# Shaping a nanobody against an Lrp/AsnC ligand binding domain

The starting design is a nanobody (VHH) of 121 residues that lies across a helix and the neighbouring strand of its target, an Lrp/AsnC ligand binding domain-containing protein from Paracoccaceae. All structures and binding effects here come from computation, not measurement.

Target sequence: MTNLVFVQLRCRPGTTYKVAEQILLKEVHSELYSTSGDYDLIMKLYVPEGEDTGKFINGILADVTELERSLTTMTFKAF

Starting nanobody: QVQLVESGGGSVQAGGSLRLSCAASGVTDSIFLMGWFRQAPGKQREFVAAIGLISGTLYYADSVKGRFTITRDNAKNTMYLQMDSLKPEDTAVYYCNAFSLLPSGRIKAYWGQGTQVTVSS

Backbone model:
């Protein structure tokens, strides 16, 4: 299992910029994209060595307002 | 491409005030967030204040709330940070930054070169 995770974020309608702004100001992501489908944003994160993945992600998202749902995808290897 | 130029840094006694300016030029139409970060020697860069240009939201770090005020002059593509009641712990290099949504969907950050703020006791 790698330390790379992808987190998809579903925002309240009309609030994608506000959610993105909150994430960007934390300076924790490697990349952040606006997306279509069931989710509005996807962010690429590297979990710091020795940190619990779930705790790290919850620490980022706990105070993000207008966020309705998140989905974390763990990675095993890149091809 | 976006260029950001800071000005207004300097030295001041504790309790004093400074006003920082950040002028944006280049391809500025896709900028949706502008703000200020600061870095003291030996420390990680930290968030100070930001303004969402589309959302209208103002963001402040807890350490500066009530003392700093961020504003923007849309006509001049210029952002300001009014810093009042300055403390020695506010001493840092202050960086203007901006976030643009690129055509690819990627959000890209741009940074200025920084302006020094020094607050003496």
């Amino acid at each position: 299992m790698t330390n790379l995770v992808f987190v998809q974020l579903r925002c309240r309608p009309g609030t994608t910029y506000k959610v993105a702004e909150q994430i960007l100001l934390k300076e924790v992501h490697s990349e952040l994209y606006s997306t279509s489908g069931d989710y509005d944003l996807i962010m690429k994160l590297y979990v710091p060595e020795g940190e619990d993945t779930g705790k790290f992600i919850n620490g980022i998202l706990a105070d993000v307002t207008e966020l309705e749902r998140s989905l974390t995808t763990m990675t095993f290897k890149a091809f | 491409q976006v260029q950001l130029v800071e000005s207004g840094g300097g030295s001041v006694q504790a309790g004093g005030s400074l006003r920082l300016s950040c002028a944006a030029s280049g391809v500025t139409d896709s900028i949706f967030l502008m703000g200020w970060f600061r870095q003291a020697p030996g420390k990680q860069r930290e968030f100070v204040a930001a303004i969402g240009l589309i959302s209208g939201t103002l963001y402040y770090a807890d350490s500066v709330k009530g003392r700093f005020t961020i504003t923007r002059d849309n006509a001049k593509n210029t952002m300001y940070l009014q810093m009042d009641s300055l403390k020695p712990e506010d001493t840092a290099v202050y960086y203007c930054n901006a976030f643009s949504l690129l055509p690819s969907g990627r959000i890209k950050a741009y940074w200025g070169q920084g302006t020094q703020v020094t607050v003496s006791s």

Residues are numbered sequentially along each chain, not by an antibody scheme. The target helix presents Y17, K18, A20, E21, Q22, L24 and L25. A loop carries E27, and the strand runs from E31 to S34.

The binder's F32 and L33, in CDR1, rest on the helix, while framework residues F37 and F47 and CDR2's A50 gather around target L25. Framework R45 forms a salt bridge with target E27. In CDR2, I54 leans on target Y17, and S55 and Y59 both hydrogen-bond to target E21. In CDR3, F99 and I107 meet target L24, and R106 and I107 reach the strand.

Each mutant is made from, and compared with, the current lead, the best design so far. Mutations are always in the binder.

## 1. S30N + F99Y

Q: Would the S30N + F99Y mutant bind the target less well than the starting design?

A: No, it is predicted to bind better, and it becomes the current lead. Position 30 in CDR1 has no lasting contact with the target as either serine or asparagine. In CDR3, Y99 sits against target L24 just as the phenylalanine did, with no new hydrogen bond to the target. Binder Y59 also loses touch with target Q22. These contacts do not explain the gain, and neither mutation can be credited alone.

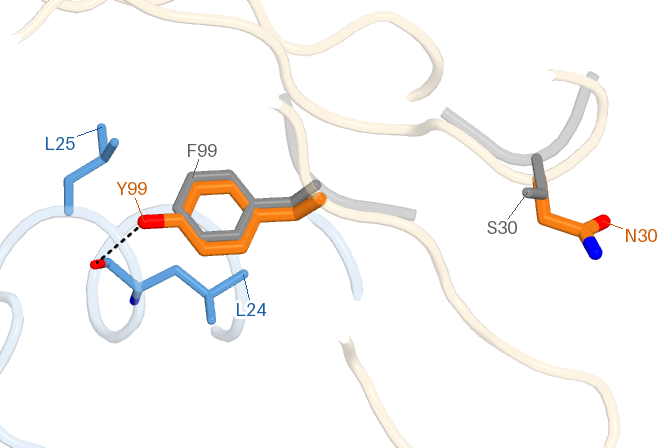
S30N + F99Y with target L24 and L25, showing old side chains in gray, new ones in orange and target residues in blue. Dashes in these pictures mark polar contacts in a single prediction; the discussion ignores those that don't recur across predictions.

## 2. T57L

Q: What would you expect if T57L were applied to the current lead?

A: Expect roughly unchanged binding. T57 in CDR2 only grazes target K18 and E21, whereas leucine settles against K18. A lysine's hydrocarbon stem can partner a nonpolar side chain, but this contact seems too peripheral to matter. T57 stays.

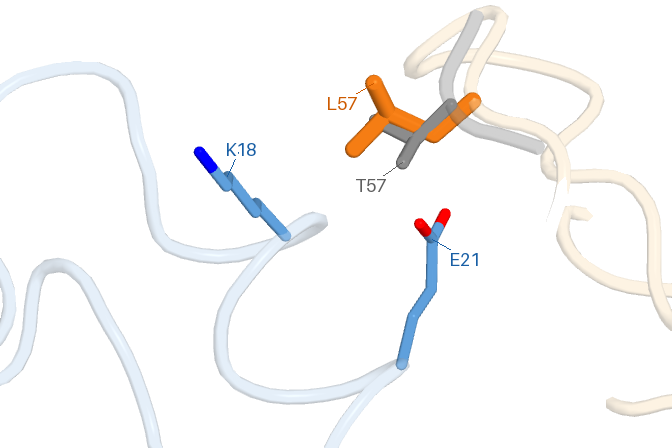
T57L beside target K18 and E21.

## 3. S55D

Q: How would you characterise the binding outcome of S55D?

A: Predicted binding is about the same. This CDR2 position gives up its hydrogen bond to target E21 for a salt bridge with target K18, and binder T57 gains a hydrogen bond to that lysine too. The new polar contacts plausibly just repay the lost one. The mutation is not kept.

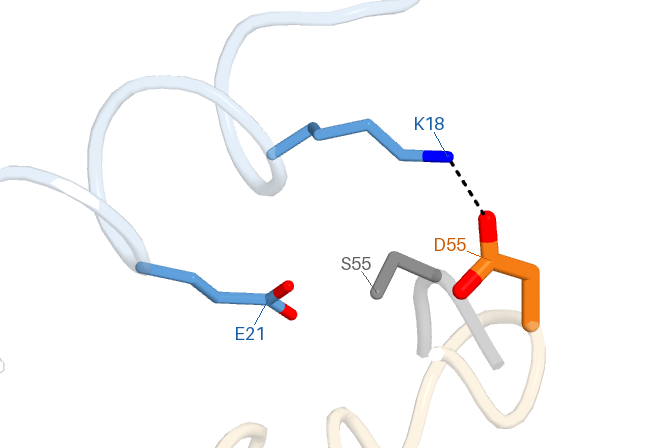
S55D with target K18 and E21.

## 4. G105K

Q: Would the G105K mutant bind less well than the current lead?

A: Yes, less well, according to the prediction. G105 and I107 in CDR3 form backbone-to-backbone hydrogen bonds with target S34 and L32, pairing the loop with the strand. Both bonds vanish in the mutant, and the lysine merely brushes target Y33. Binder R106 also leaves Y33, and binder F32 leaves target E21.

Binder Y59 gains contacts with target Q22 and the K18 backbone, but these apparently cannot make up for the unpaired strand. G105 stays.

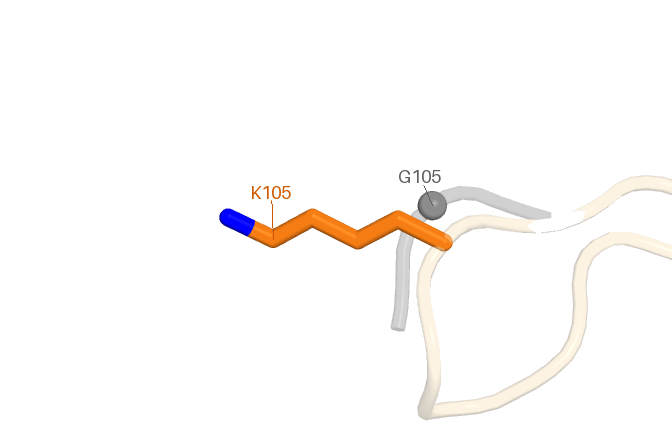
G105K with the old binder laid onto the new pose and no target residue near enough to draw.

## 5. G52P + I54L + Y59G + Y99F

Q: What would you expect from G52P + I54L + Y59G + Y99F?

A: Expect much weaker binding. L54 and F99 keep their predecessors' contacts with target Y17 and L24, and P52 presses on target E21, which the glycine hardly reached. Glycine at 59 gives up both a hydrogen bond to E21 and a ring that covered E21 and target L25.

Binder S55 loses its bond to E21 as well, and binder L33 leaves target L24, although binder R106 gains target E31. Stripping E21 of both hydrogen bonds is a likely cost, but the four mutations cannot be separated. None is kept.

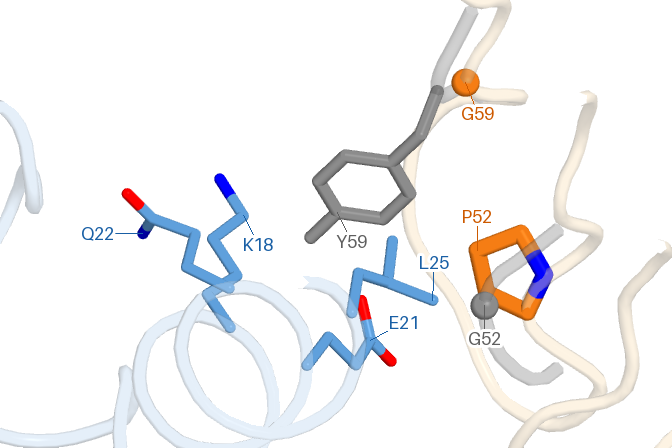
Y59G and G52P with target K18, E21, Q22 and L25.

## 6. R106Y

Q: How would you describe the outcome of R106Y?

A: Predicted binding improves. The CDR3 arginine lay against target Y33, and the tyrosine covers both Y33 and target E31. These side chains project from the same face of the strand, and a flat, rigid ring probably spans them better than a flexible arginine, which had no salt bridge to lose. R106Y joins the current lead.

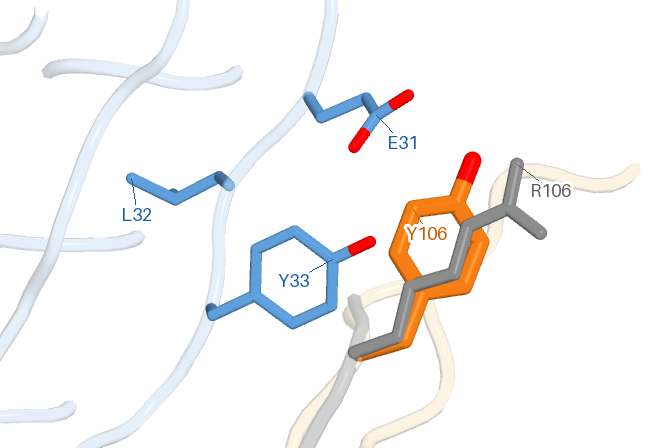
R106Y with target E31, L32 and Y33.

## 7. D29S

Q: Would the D29S mutant bind less well than the current lead?

A: No, it is predicted to bind about as well. Neither residue at this CDR1 position holds a contact with the target, so removing the negative charge has little to act on. D29 stays.

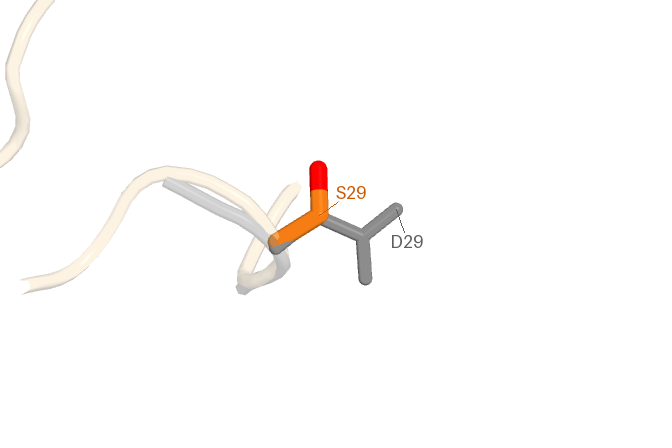
D29S, with no target residue close enough to be drawn.

## 8. Y59R

Q: What would you expect if Y59R were applied to the current lead?

A: Expect far weaker binding. The tyrosine hydrogen-bonds to target E21 and lies along the helix over E21, Q22 and L25. Arginine might seem a natural partner for E21, but it instead bonds to the backbone of target L25 and lies against L25, K26 and E27.

The whole pose shifts. A few contacts appear, including a bond from the binder's L53 backbone to E21, but binder F32 loses target L24, and binder F37 loses target L25 and E27. The aromatic ring at 59 thus seems to help seat the nanobody, and Y59 stays.

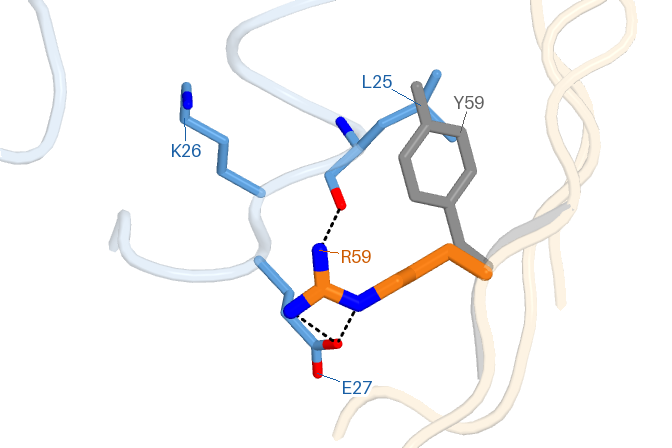
Y59R with target L25, K26 and E27, the old binder laid onto the new pose.

## 9. G52F + I54D + S55D + I107Y

Q: How would you characterise the outcome of G52F + I54D + S55D + I107Y?

A: Predicted binding is greatly impaired. Y107 keeps the backbone bond to target L32, adds a hydrogen bond to target S34 and spreads onto target A20, Y33 and L41. Binder W111 also gains target E27.

The helix side fares differently. F52 pushes against target E21, D54 abandons target Y17, and D55 again trades E21 for target K18. Binder F32 loses Y17 and E21, and binder L33 loses target L25. Extra contacts along the strand apparently cannot offset a loosened grip on the helix, though no single mutation can be blamed. All four are dropped.

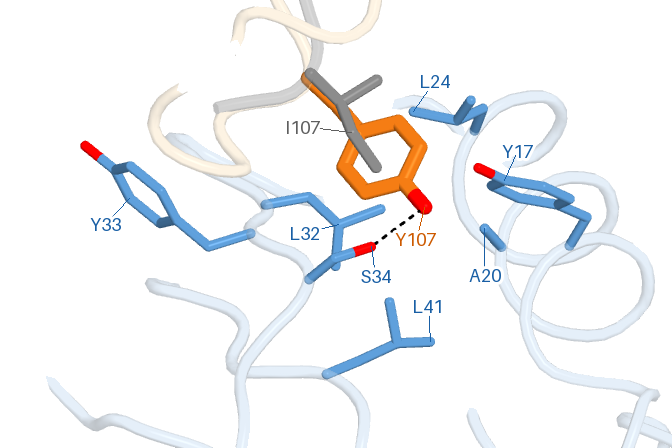
I107Y among target Y17, A20, L24, L32, Y33, S34 and L41.

## 10. G52W + T57A

Q: Would the G52W + T57A mutant bind less well than the current lead?

A: Yes, it is predicted to bind far less well, and it yields no reliable pose from which to read contacts. Both original CDR2 residues only skim the target helix. Since position 57 tolerated leucine, suspicion falls on the bulky tryptophan, which may not fit beside target E21. Neither mutation is kept.

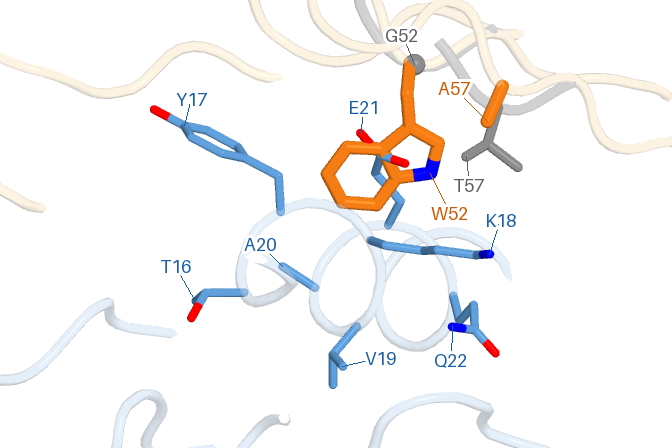
G52W + T57A laid onto the earlier design's pose, beside target residues T16 through Q22.

## 11. Y99F + L101V

Q: What would you expect from Y99F + L101V?

A: Expect about the same binding. F99 retains the contact with target L24. Also in CDR3, L101 touches target Y17 and S34, while the shorter valine only just reaches S34. Unless the two effects cancel, neither the hydroxyl at 99 nor the leucine's reach contributes much. The current lead stands.

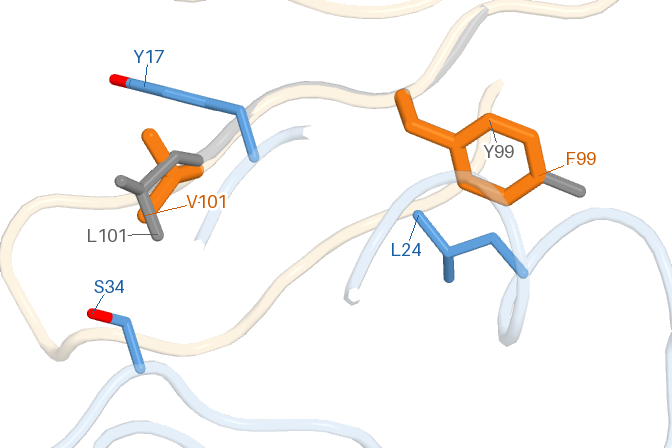
L101V and Y99F with target Y17, L24 and S34.

## 12. S55T + Y59W + I107M + A109G

Q: How would you describe the outcome of S55T + Y59W + I107M + A109G?

A: Predicted binding improves, and all four mutations enter the current lead. T55 keeps the hydrogen bond to target E21 and, with its extra methyl group, also fits against target Y17, K18 and E21. W59 likewise keeps a bond to E21, while its larger ring extends the tyrosine's footprint to K18.

M107 preserves the backbone bond to target L32 and exchanges target L24 for A20 and S34. Position 109 makes no stable contact either way, and binder F32 loses E21. Broader packing with the hydrogen bonds intact is a plausible reason for the gain, but the credit belongs to the set.

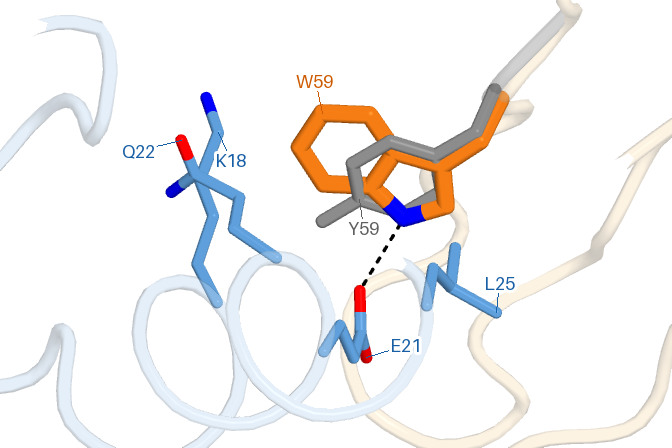
Y59W with target K18, E21, Q22 and L25.

## 13. L33R + G52Y + Y99L + Y106W

Q: Would the L33R + G52Y + Y99L + Y106W mutant bind less well than the current lead?

A: Yes, far less well by prediction, with no dependable pose. L33R puts a charge where leucine sat against target L24 and L25, and G52Y adds bulk beside target E21. Either could disrupt the fit. The rings that met target L24 and Y33 change too, so the cause remains unresolved. Nothing is carried forward.

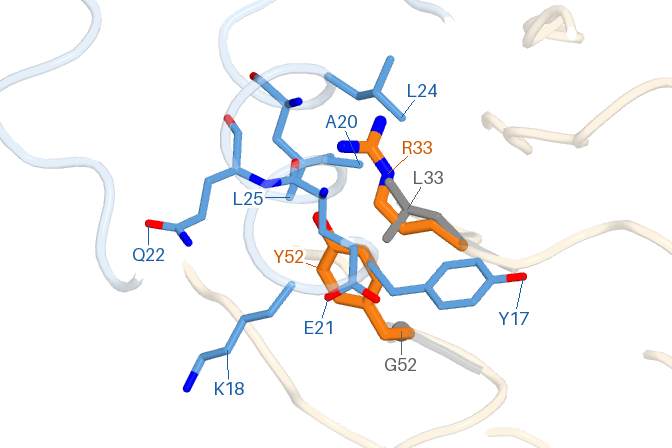
L33R and G52Y laid onto the earlier design's pose, with target Y17, K18, A20, E21, Q22, L24 and L25.

## 14. G52R

Q: What would you expect if G52R were applied to the current lead?

A: Expect much weaker binding. This mutation alone leaves the model without a trustworthy pose, even though arginine could in principle pair with nearby target E21. Proline, phenylalanine, tryptophan and tyrosine at 52 all appeared in mutants that fared very poorly too. The likely reading is that CDR2 lies too close to the helix here for such side chains, or needs glycine's backbone flexibility. G52 stays.

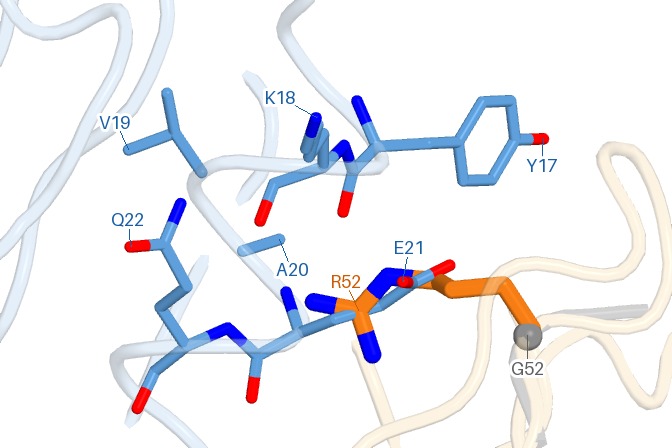
G52R laid onto the earlier design's pose, beside target residues Y17 through Q22.

## 15. W59Q + G105Y

Q: How would you characterise the outcome of W59Q + G105Y?

A: Predicted binding is severely impaired. Q59 touches only target L25, giving up the tryptophan's hydrogen bond to target E21 and its cover of K18, E21 and Q22. Y105 keeps the backbone bond to target S34 and leans on that residue, while binder M107 loses it.

Because the strand pairing survives, the missing ring at 59 is the likelier cause, in line with the glycine and arginine mutants there, but this pair does not prove it. Both mutations are dropped.

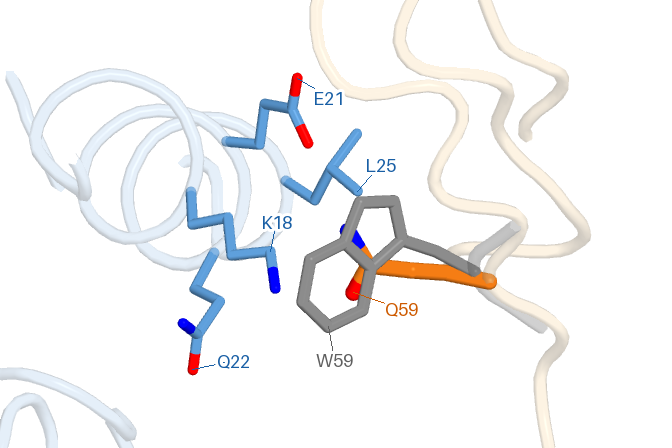
W59Q with target K18, E21, Q22 and L25.

## 16. T57D

Q: Would the T57D mutant bind less well than the current lead?

A: No, about as well in the prediction. Where threonine scarcely touched the target, aspartate forms a salt bridge with K18 but also sits near the negatively charged E21. Binder T55 loses target K18, and binder L101 loses target Y17. The gain and the costs probably cancel, so T57 stays.

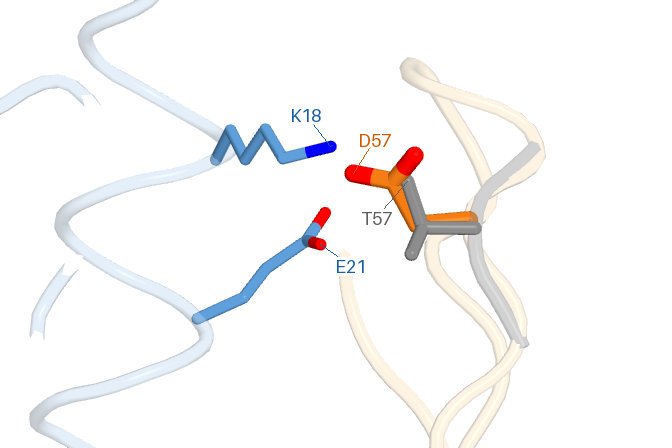
T57D with target K18 and E21.

## The final design

The best design overall is mutant 12, which carries S30N + S55T + Y59W + F99Y + R106Y + I107M + A109G relative to the start. It is predicted to bind far better than the starting design, and its interface is modelled with confidence.

Final nanobody: QVQLVESGGGSVQAGGSLRLSCAASGVTDNIFLMGWFRQAPGKQREFVAAIGLITGTLWYADSVKGRFTITRDNAKNTMYLQMDSLKPEDTAVYYCNAYSLLPSGYMKGYWGQGTQVTVSS

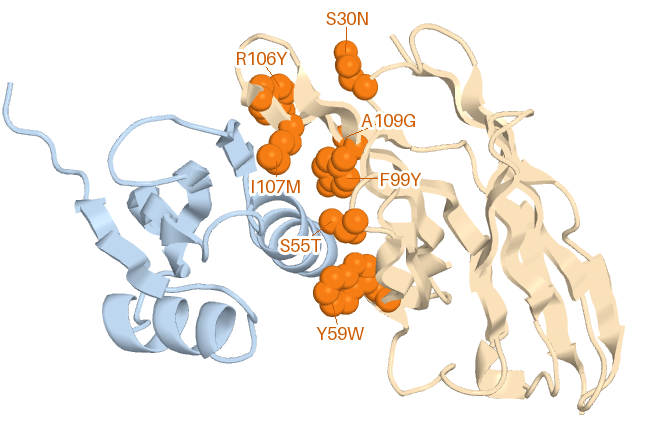
The whole final complex, with the target in pale blue, the binder in pale orange and side chains that differ from the start as orange spheres.

## What this target wants from a binder

On the helix, the predictions favor nonpolar cover for target Y17, L24 and L25, supplied by binder F32, L33, F37, F47, A50, I54 and an aromatic residue at 99. They favor hydrogen bonds to target E21 from a small hydroxyl side chain at binder position 55 and a tyrosine or tryptophan at 59, with glycine kept at 52. Binder R45 pairs with target E27 in both the starting and final designs, though it was never varied.

On the strand, they favor backbone bonds from binder positions 105 and 107 to target S34 and L32. Glycine suits 105, tyrosine at 106 covers target E31 and Y33, and isoleucine or methionine at 107 supplies nonpolar packing.

The predictions argue against bulk at binder position 52, losing the ring at 59 and unpairing CDR3 from the strand. Salt bridges to target K18 bring no clear predicted gain, and added contacts seem to count for little when the central grip on the helix is lost.